Reshaping a minibinder for ribosomal RNA methyltransferase H

The surface this binder covers is made of helices and neighboring loops, with aromatic and other greasy side chains among charged ones. It belongs to ribosomal RNA large subunit methyltransferase H from Bacteroidota. The complexes described here are predicted structures, and every effect on binding is computed from them, not measured.

The target sequence: MKCELYFVGKTSDKYLIEGVEIYTKRLSHYLPVNIVIIPPSTLAEAKKVVEEEGRNILSKIKPRDFIVLLDETGQMHTSPELAQKMQKWMVEGYSKLVFVCGGAYGLSPDLKNRANYILSASRFTFTHQMIRLILVEQLYRAMTIIRNESYHHG

The starting binder, 87 residues long: GSITEDEFERLLDRYLRNRDRFSDVEQNAIFWYRFLLELRRADFDFEEEYDEDDSAGIMYYLFKSFLEENYGGDFDAFQRRLRRLMQ

Predicted starting complex, target first:
Amino acid sequence: MKCELYFVGKTSDKYLIEGVEIYTKRLSHYLPVNIVIIPPSTLAEAKKVVEEEGRNILSKIKPRDFIVLLDETGQMHTSPELAQKMQKWMVEGYSKLVFVCGGAYGLSPDLKNRANYILSASRFTFTHQMIRLILVEQLYRAMTIIRNESYHHG
Amino acid sequence: GSITEDEFERLLDRYLRNRDRFSDVEQNAIFWYRFLLELRRADFDFEEEYDEDDSAGIMYYLFKSFLEENYGGDFDAFQRRLRRLMQ
């Protein structure tokens, strides 16, 4: 089982780049993980931006992929609850787990219709780039719980 | 002085209703200040260096990097910026 993280546009702030690298490297000890950069749309209208980015994301997704969207309307979980979800997904025979962080204008309806799960990484929605750090930290924490390791004990 | 928890909750509520009025740096500042309040509640020792394997330590290190990048490492400047967002 491998994990892919779809980010619309490159991470730009140095501290966020460093944070994502720290947690992605730690996460890779548990399962293969890869970051896929989706080019941000250059179109003028927000609706068209969202649609173009959604089409690009969907073009990379295969029928047997399990798709988790990061969206404020999704389900909140405690870290142990997220760990339980991930453990279940990892054994259900999907080709890969794909976590999608949308661009500045969010996620398309077509992508939401394809998604297997919609996850809220935070009770409050922050910048689309800050959500990347929150996601990788939460995934790492979930894996330490699955493996009964010390990070979450704090 | 310091921003009270009640003042911060009102700022957070205003932010959620008016996201378009906040820059990325301001939104990230709100995130980090909330994080610092959580550390204070957990009795985190801000003056001791923590192991990289400590969950709070890694995130606090990243906050210090955010502070350096955006405020020249000046915590008072960071607090003053947040306080202006409340006006």

The binder's first helix lies against the target loop around Phe124, its second reaches target Thr127 and Met130, and its third runs along the target helix bearing Tyr15 and Glu18. Every mutation is in the binder, and each variant is compared with the baseline, the best design up to that point.

What happens with p.Leu12Asp and p.Ile58Leu, which change residues resting on target Phe124 and Tyr23, respectively? The variant is predicted to bind far worse, with no reliable placement on the target. A carboxylate is a poor partner for a phenyl ring, so Asp12 is the likelier culprit, though leucine's different branching could matter too.

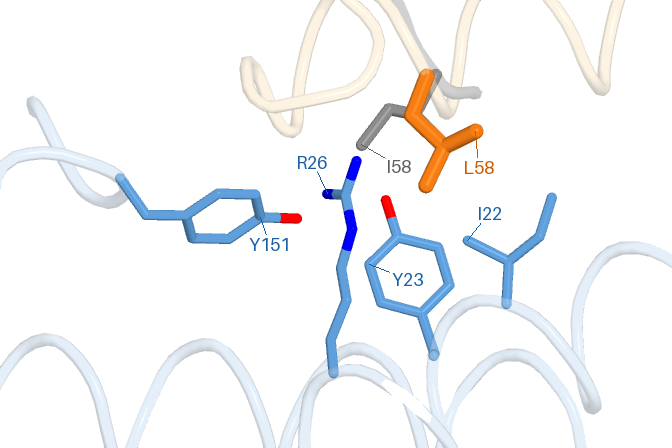
The p.Ile58Leu site near target Ile22, Tyr23 and Arg26, with the old side chain gray, the new one orange and target residues blue. Throughout, dashed lines are the polar contacts of just the one model drawn; some don't hold up in repeat predictions, and the text doesn't count them.

How does p.Leu12Ile fare alongside p.Leu62Phe? Leu12 meets target Phe124, while Leu62, in the third helix, lies on target Gly19 and Leu133. The predicted effect is strongly negative, and the binding mode becomes uncertain. Glycine lets a helix approach closely, and a phenyl ring may not fit that gap.

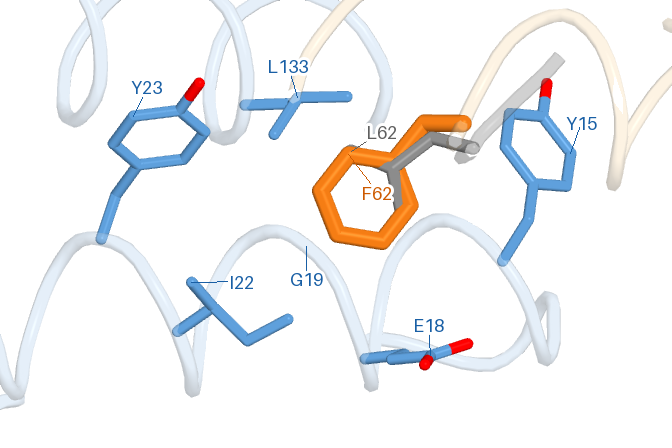
The p.Leu62Phe site with target Gly19, Ile22 and Leu133.

What about p.Trp32Leu with p.Ser55Met? The tryptophan covers target Tyr15 and Met130, and the serine touches target Tyr151. The modelled interaction gets much weaker, leaving no dependable arrangement to inspect. Leucine gives up an aromatic face and methionine needs more room than serine, so either could be responsible.

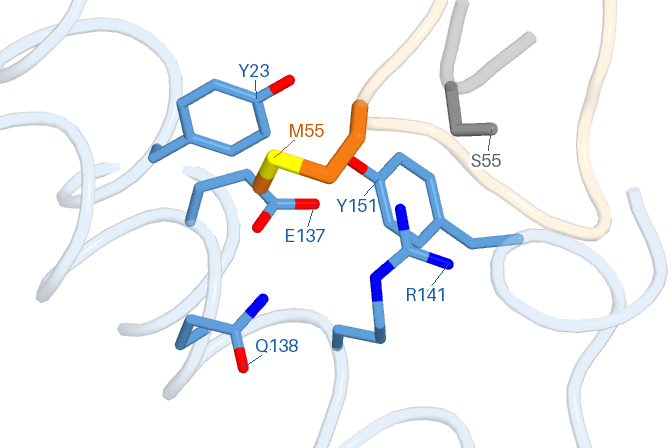
The p.Ser55Met variant overlaid on the earlier pose, near target Tyr23, Glu137 and Tyr151.

Where do p.Asn28His and p.Ser65Leu lead? Asn28 hydrogen-bonds to target Tyr15 and Thr127 and touches target Met130, while Ser65 sits against that same tyrosine. This variant is predicted to bind better, and both mutations enter the baseline. His28 keeps both hydrogen bonds and adds packing on the threonine, and Leu65 reaches target Glu18 as well as the tyrosine. Nearby, binder Trp32 gains a hydrogen bond to target Tyr15 but leaves Met130. The pair probably fills space without sacrificing polar partners.

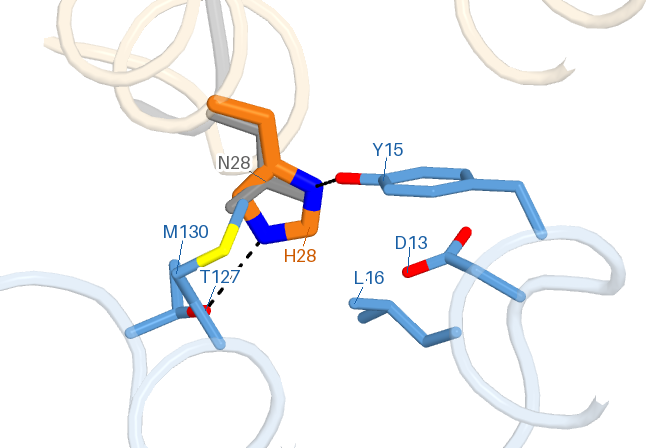
The p.Asn28His site among target Tyr15, Thr127 and Met130.

What follows from p.Trp32Tyr and p.Glu52Lys? Trp32 now bonds to target Tyr15 and also touches Leu133, while loop residue Glu52 hydrogen-bonds through its backbone to target Arg26. The result is far inferior by the score, with no trustworthy pose. Lysine may be repelled by the arginine, or the new hydroxyl may sit badly in greasy surroundings.

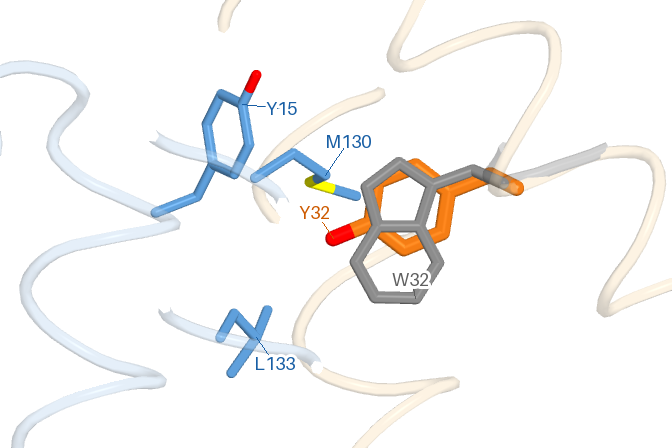
The p.Trp32Tyr site beside target Tyr15, Met130 and Leu133.

And p.Asp53Tyr with p.Tyr61Phe? Asp53 only grazes target Arg26 and Tyr151, whereas Tyr61 hydrogen-bonds to target Glu18 and leans on Ile22. Predicted binding is much worse, and the complex is poorly defined. Phenylalanine lacks the hydroxyl that serves the glutamate, a plausible cost, although a bulky ring in the loop could also interfere.

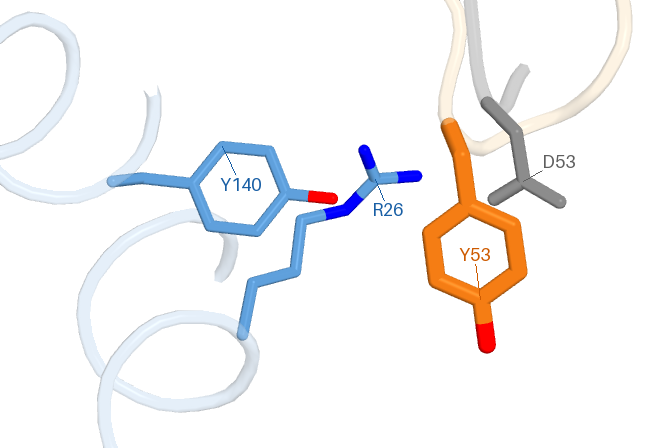
The p.Asp53Tyr site near target Arg26 and Tyr140.

What do p.His28Phe and p.Phe31Leu do in the second helix? His28 bonds to target Tyr15 and Thr127, and Phe31 nestles among target Phe126, Met130 and Ile134. The modelled interaction weakens sharply, and the binder finds no convincing position. Phe28 cannot make histidine's hydrogen bonds, and Leu31 probably fills its hydrophobic patch less completely.

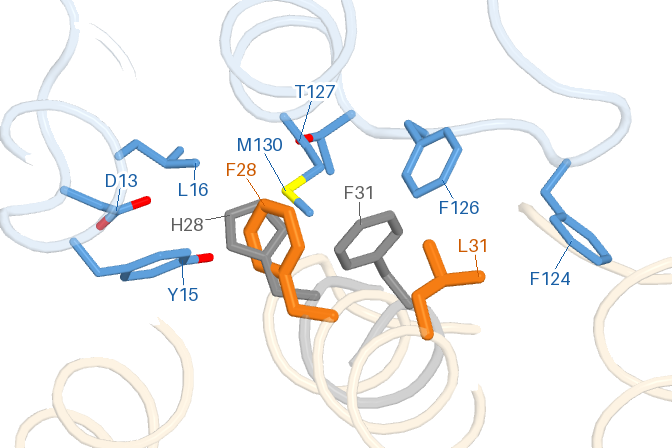
The p.His28Phe and p.Phe31Leu sites with target Tyr15, Phe126, Thr127 and Met130.

How does p.Leu62Phe behave when paired with p.Asp24Ser? Leu62 contacts target Gly19 and Leu133, and Asp24 rests on target Thr127. The predicted effect is heavily negative, again without a settled pose. Two large losses sharing Phe62 strengthen the suspicion of crowding, though neither tests it alone.

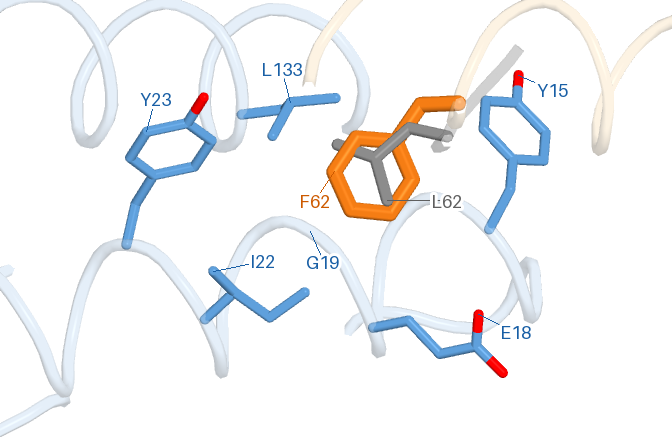
The p.Leu62Phe site facing target Glu18, Gly19 and Leu133.

What comes of p.Arg19Gln and p.Tyr61Ser? Arg19 forms a salt bridge with target Glu72 and touches Thr125, while Tyr61 engages target Glu18 and Ile22. The variant is predicted to bind far worse. Gln19 hydrogen-bonds to the threonine but loses the salt bridge, and Ser61 makes no lasting contact. Both target glutamates lose a polar partner, which likely outweighs the new bond.

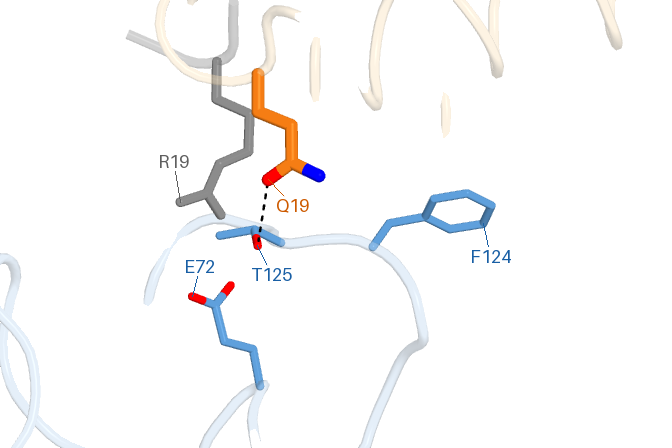
The p.Arg19Gln site with target Glu72, Phe124 and Thr125.

What is the effect of p.Leu12Met and p.Phe66Asn, at residues lying on target Phe124 and Tyr15, respectively? This pair is greatly inferior by the score. Both new side chains still touch the same partners, so the contacts do not explain the drop. A small polar amide may simply cover tyrosine less well than a phenyl ring does.

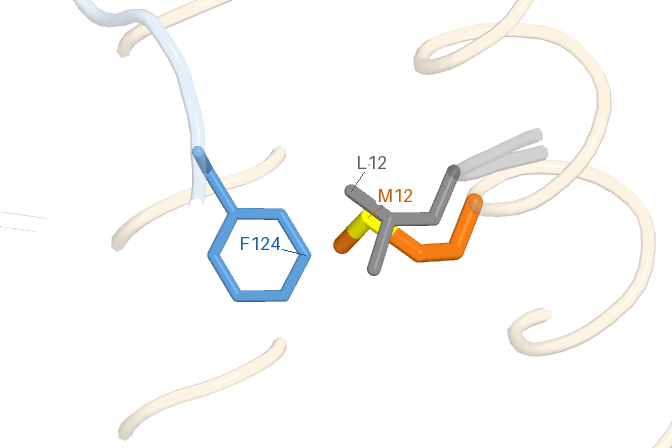
The p.Leu12Met site against target Phe124.

How about p.Leu16Val with p.His28Leu? Binder Leu16 touches target Phe124, and His28 links target Tyr15 and Thr127. The modelled interaction becomes much weaker, and its geometry is unreliable. Like phenylalanine, leucine at 28 offers no side-chain hydrogen bonds, while valine has less reach than leucine and is less comfortable in a helix.

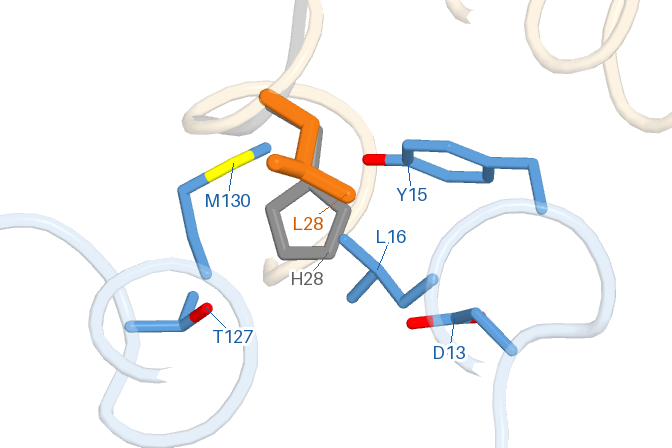
The p.His28Leu variant overlaid on the earlier pose, with target Tyr15, Thr127 and Met130.

What do p.Gln27Glu and p.Arg34Met bring? Gln27 packs against target Thr127 and bonds to its backbone, and Arg34 lies on target Phe124. The predicted effect is negative. Met34 keeps its contact and Glu27 its hydrogen bond, but both Glu27 and binder His28 stop packing on the threonine. The fit along this loop seems to loosen.

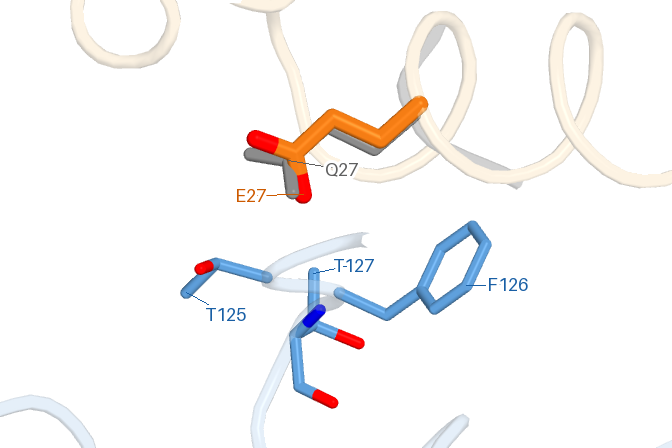
The p.Gln27Glu site beside target Thr125, Phe126 and Thr127.

What happens with p.Trp32Phe and p.Glu52Leu? Trp32 bonds to target Tyr15 and touches Leu133, and the backbone of Glu52 bonds to target Arg26. The variant is superior by the score, and both mutations are kept. Phe32 retains only packing on the tyrosine, while Leu52 preserves the backbone bond, which needs no acidic side chain. Elsewhere, binder His28 settles against target Tyr15, and the binder's own Tyr15 gains packing and a hydrogen bond to the backbone at target Phe124. A smaller, nonpolar ring may let these neighbors seat better, but its share is not isolated.

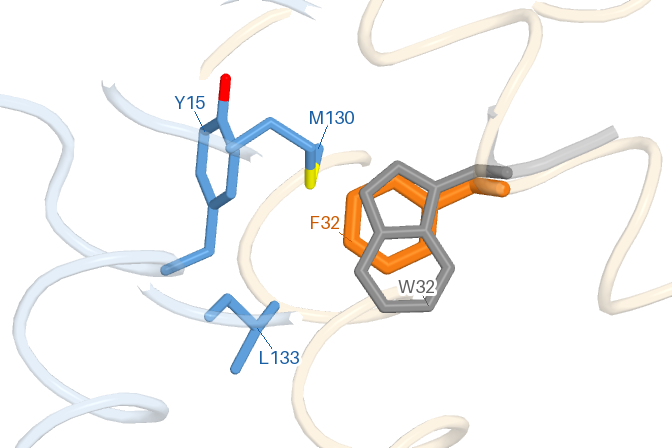
The p.Trp32Phe site with target Tyr15, Met130 and Leu133.

Where does p.Gln27His with p.Phe31Val take things? Gln27 bonds to the backbone of target Thr127, and Phe31 spans target Phe126, Met130 and Ile134. The design is predicted to bind much worse. His27 packs against the loop without that hydrogen bond, Val31 falls short of the isoleucine, and binder Tyr15 loses its bond to target Phe124. Valine probably leaves the patch underfilled.

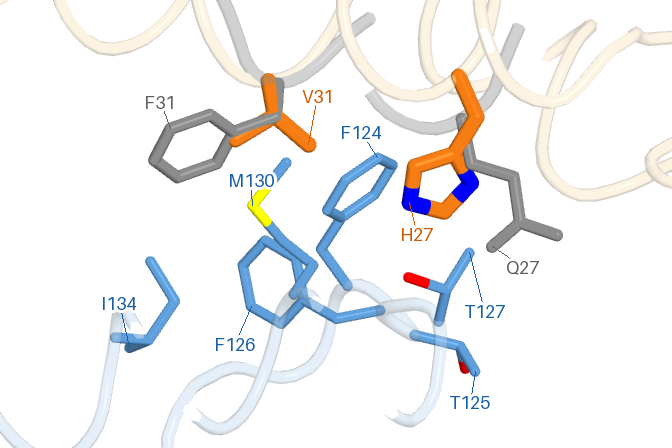
The p.Phe31Val and p.Gln27His sites with target Phe126, Thr127, Met130 and Ile134.

What about p.Phe35Arg and p.Glu69Gln? Phe35 has no consistent target contact, while Glu69 touches target Lys14 and sits near the like-charged target Asp13. Predicted binding is essentially unchanged, so the baseline stays. Gln69 hydrogen-bonds to the aspartate and touches target Tyr15. Arg35 gains a salt bridge to target Glu137 but also approaches target Arg141, so gains and costs may cancel.

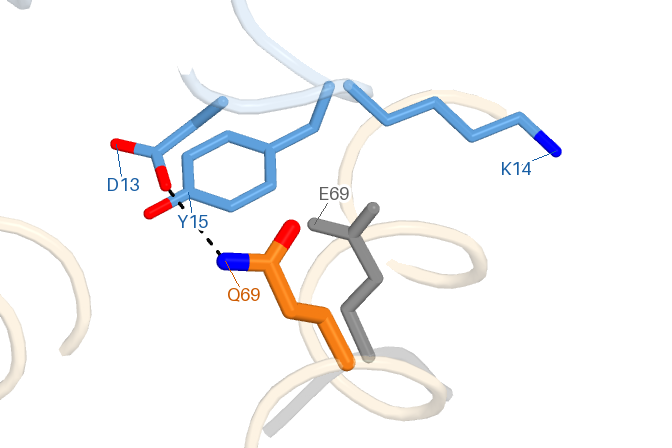
The p.Glu69Gln site by target Asp13, Lys14 and Tyr15.

How does p.Glu69Gln fare with p.Tyr50Pro? Glu69 still faces target Asp13 and Lys14, and loop residue Tyr50 has no regular partner on the target. The modelled interaction gets stronger, and both mutations join the baseline. Gln69 bonds to the aspartate and to the lysine's backbone and packs against target Tyr15, plausibly turning repulsion into attraction. Pro50 makes no steady contact, though it might stiffen its loop, so the credit cannot be divided.

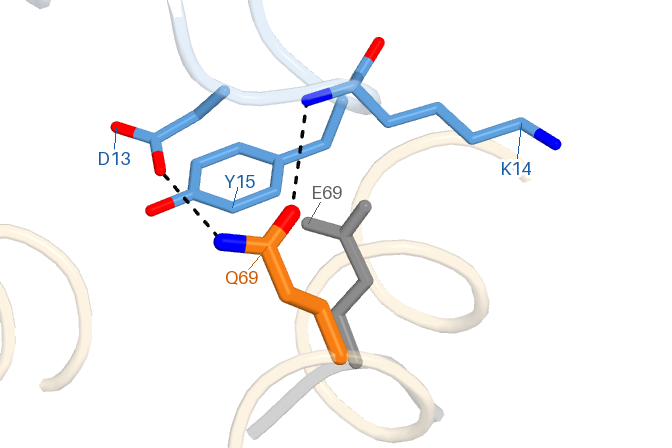
The p.Glu69Gln site with target Asp13, Lys14 and Tyr15.

What results from p.Asp24Trp and p.Phe31Tyr? Asp24 touches target Thr127, and Phe31 sits among target Phe126, Met130 and Ile134. The predicted effect is strongly negative, with no credible pose. Tyrosine may push a hydroxyl into a greasy patch, and tryptophan may be too large beside the threonine.

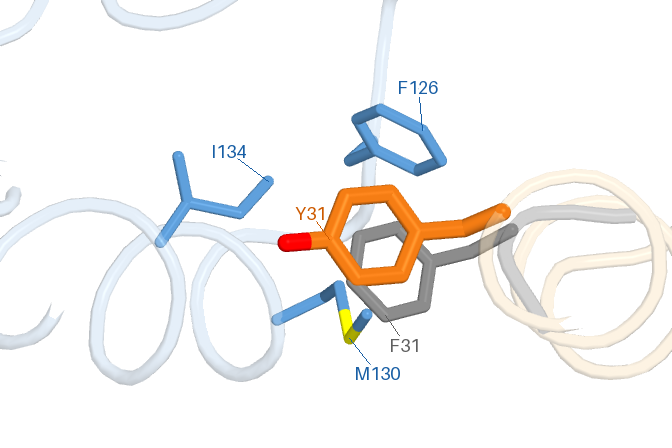
The p.Phe31Tyr site among target Phe126, Met130 and Ile134.

The best design overall carries p.Asn28His, p.Trp32Phe, p.Tyr50Pro, p.Glu52Leu, p.Ser65Leu and p.Glu69Gln. It is predicted to bind far better than the start, with a confidently modelled interface.

Its sequence: GSITEDEFERLLDRYLRNRDRFSDVEQHAIFFYRFLLELRRADFDFEEEPDLDDSAGIMYYLFKLFLEQNYGGDFDAFQRRLRRLMQ

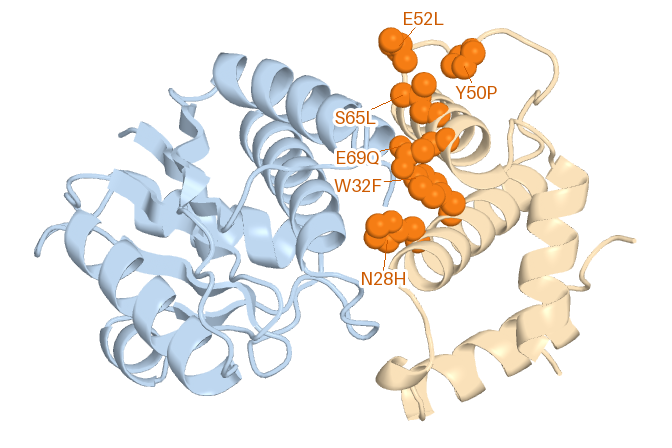
The final complex, with the target pale blue, the binder pale orange and side chains that differ from the start as orange spheres.

Because mutations came in pairs, the lessons for single positions are inferences. The predictions favor surrounding target Tyr15 with binder Phe32, Leu65 and Phe66, plus a histidine at 28 that hydrogen-bonds to both that tyrosine and target Thr127. They favor phenylalanine at 31 for the patch of target Phe126, Met130 and Ile134, leucines at 12 and 16 against target Phe124, and leucine at 62 over target Gly19.

Around those hydrophobic contacts, the models prefer matched polar partners: binder Arg19 for target Glu72, Tyr61 for target Glu18, neutral Gln69 for target Asp13, and binder Tyr15 and Gln27 for the target loop's backbone. The changes they discourage are a purely hydrophobic residue at 28, a smaller or hydroxyl-bearing one at 31, extra bulk at 62, and any that leave those target glutamates without a partner.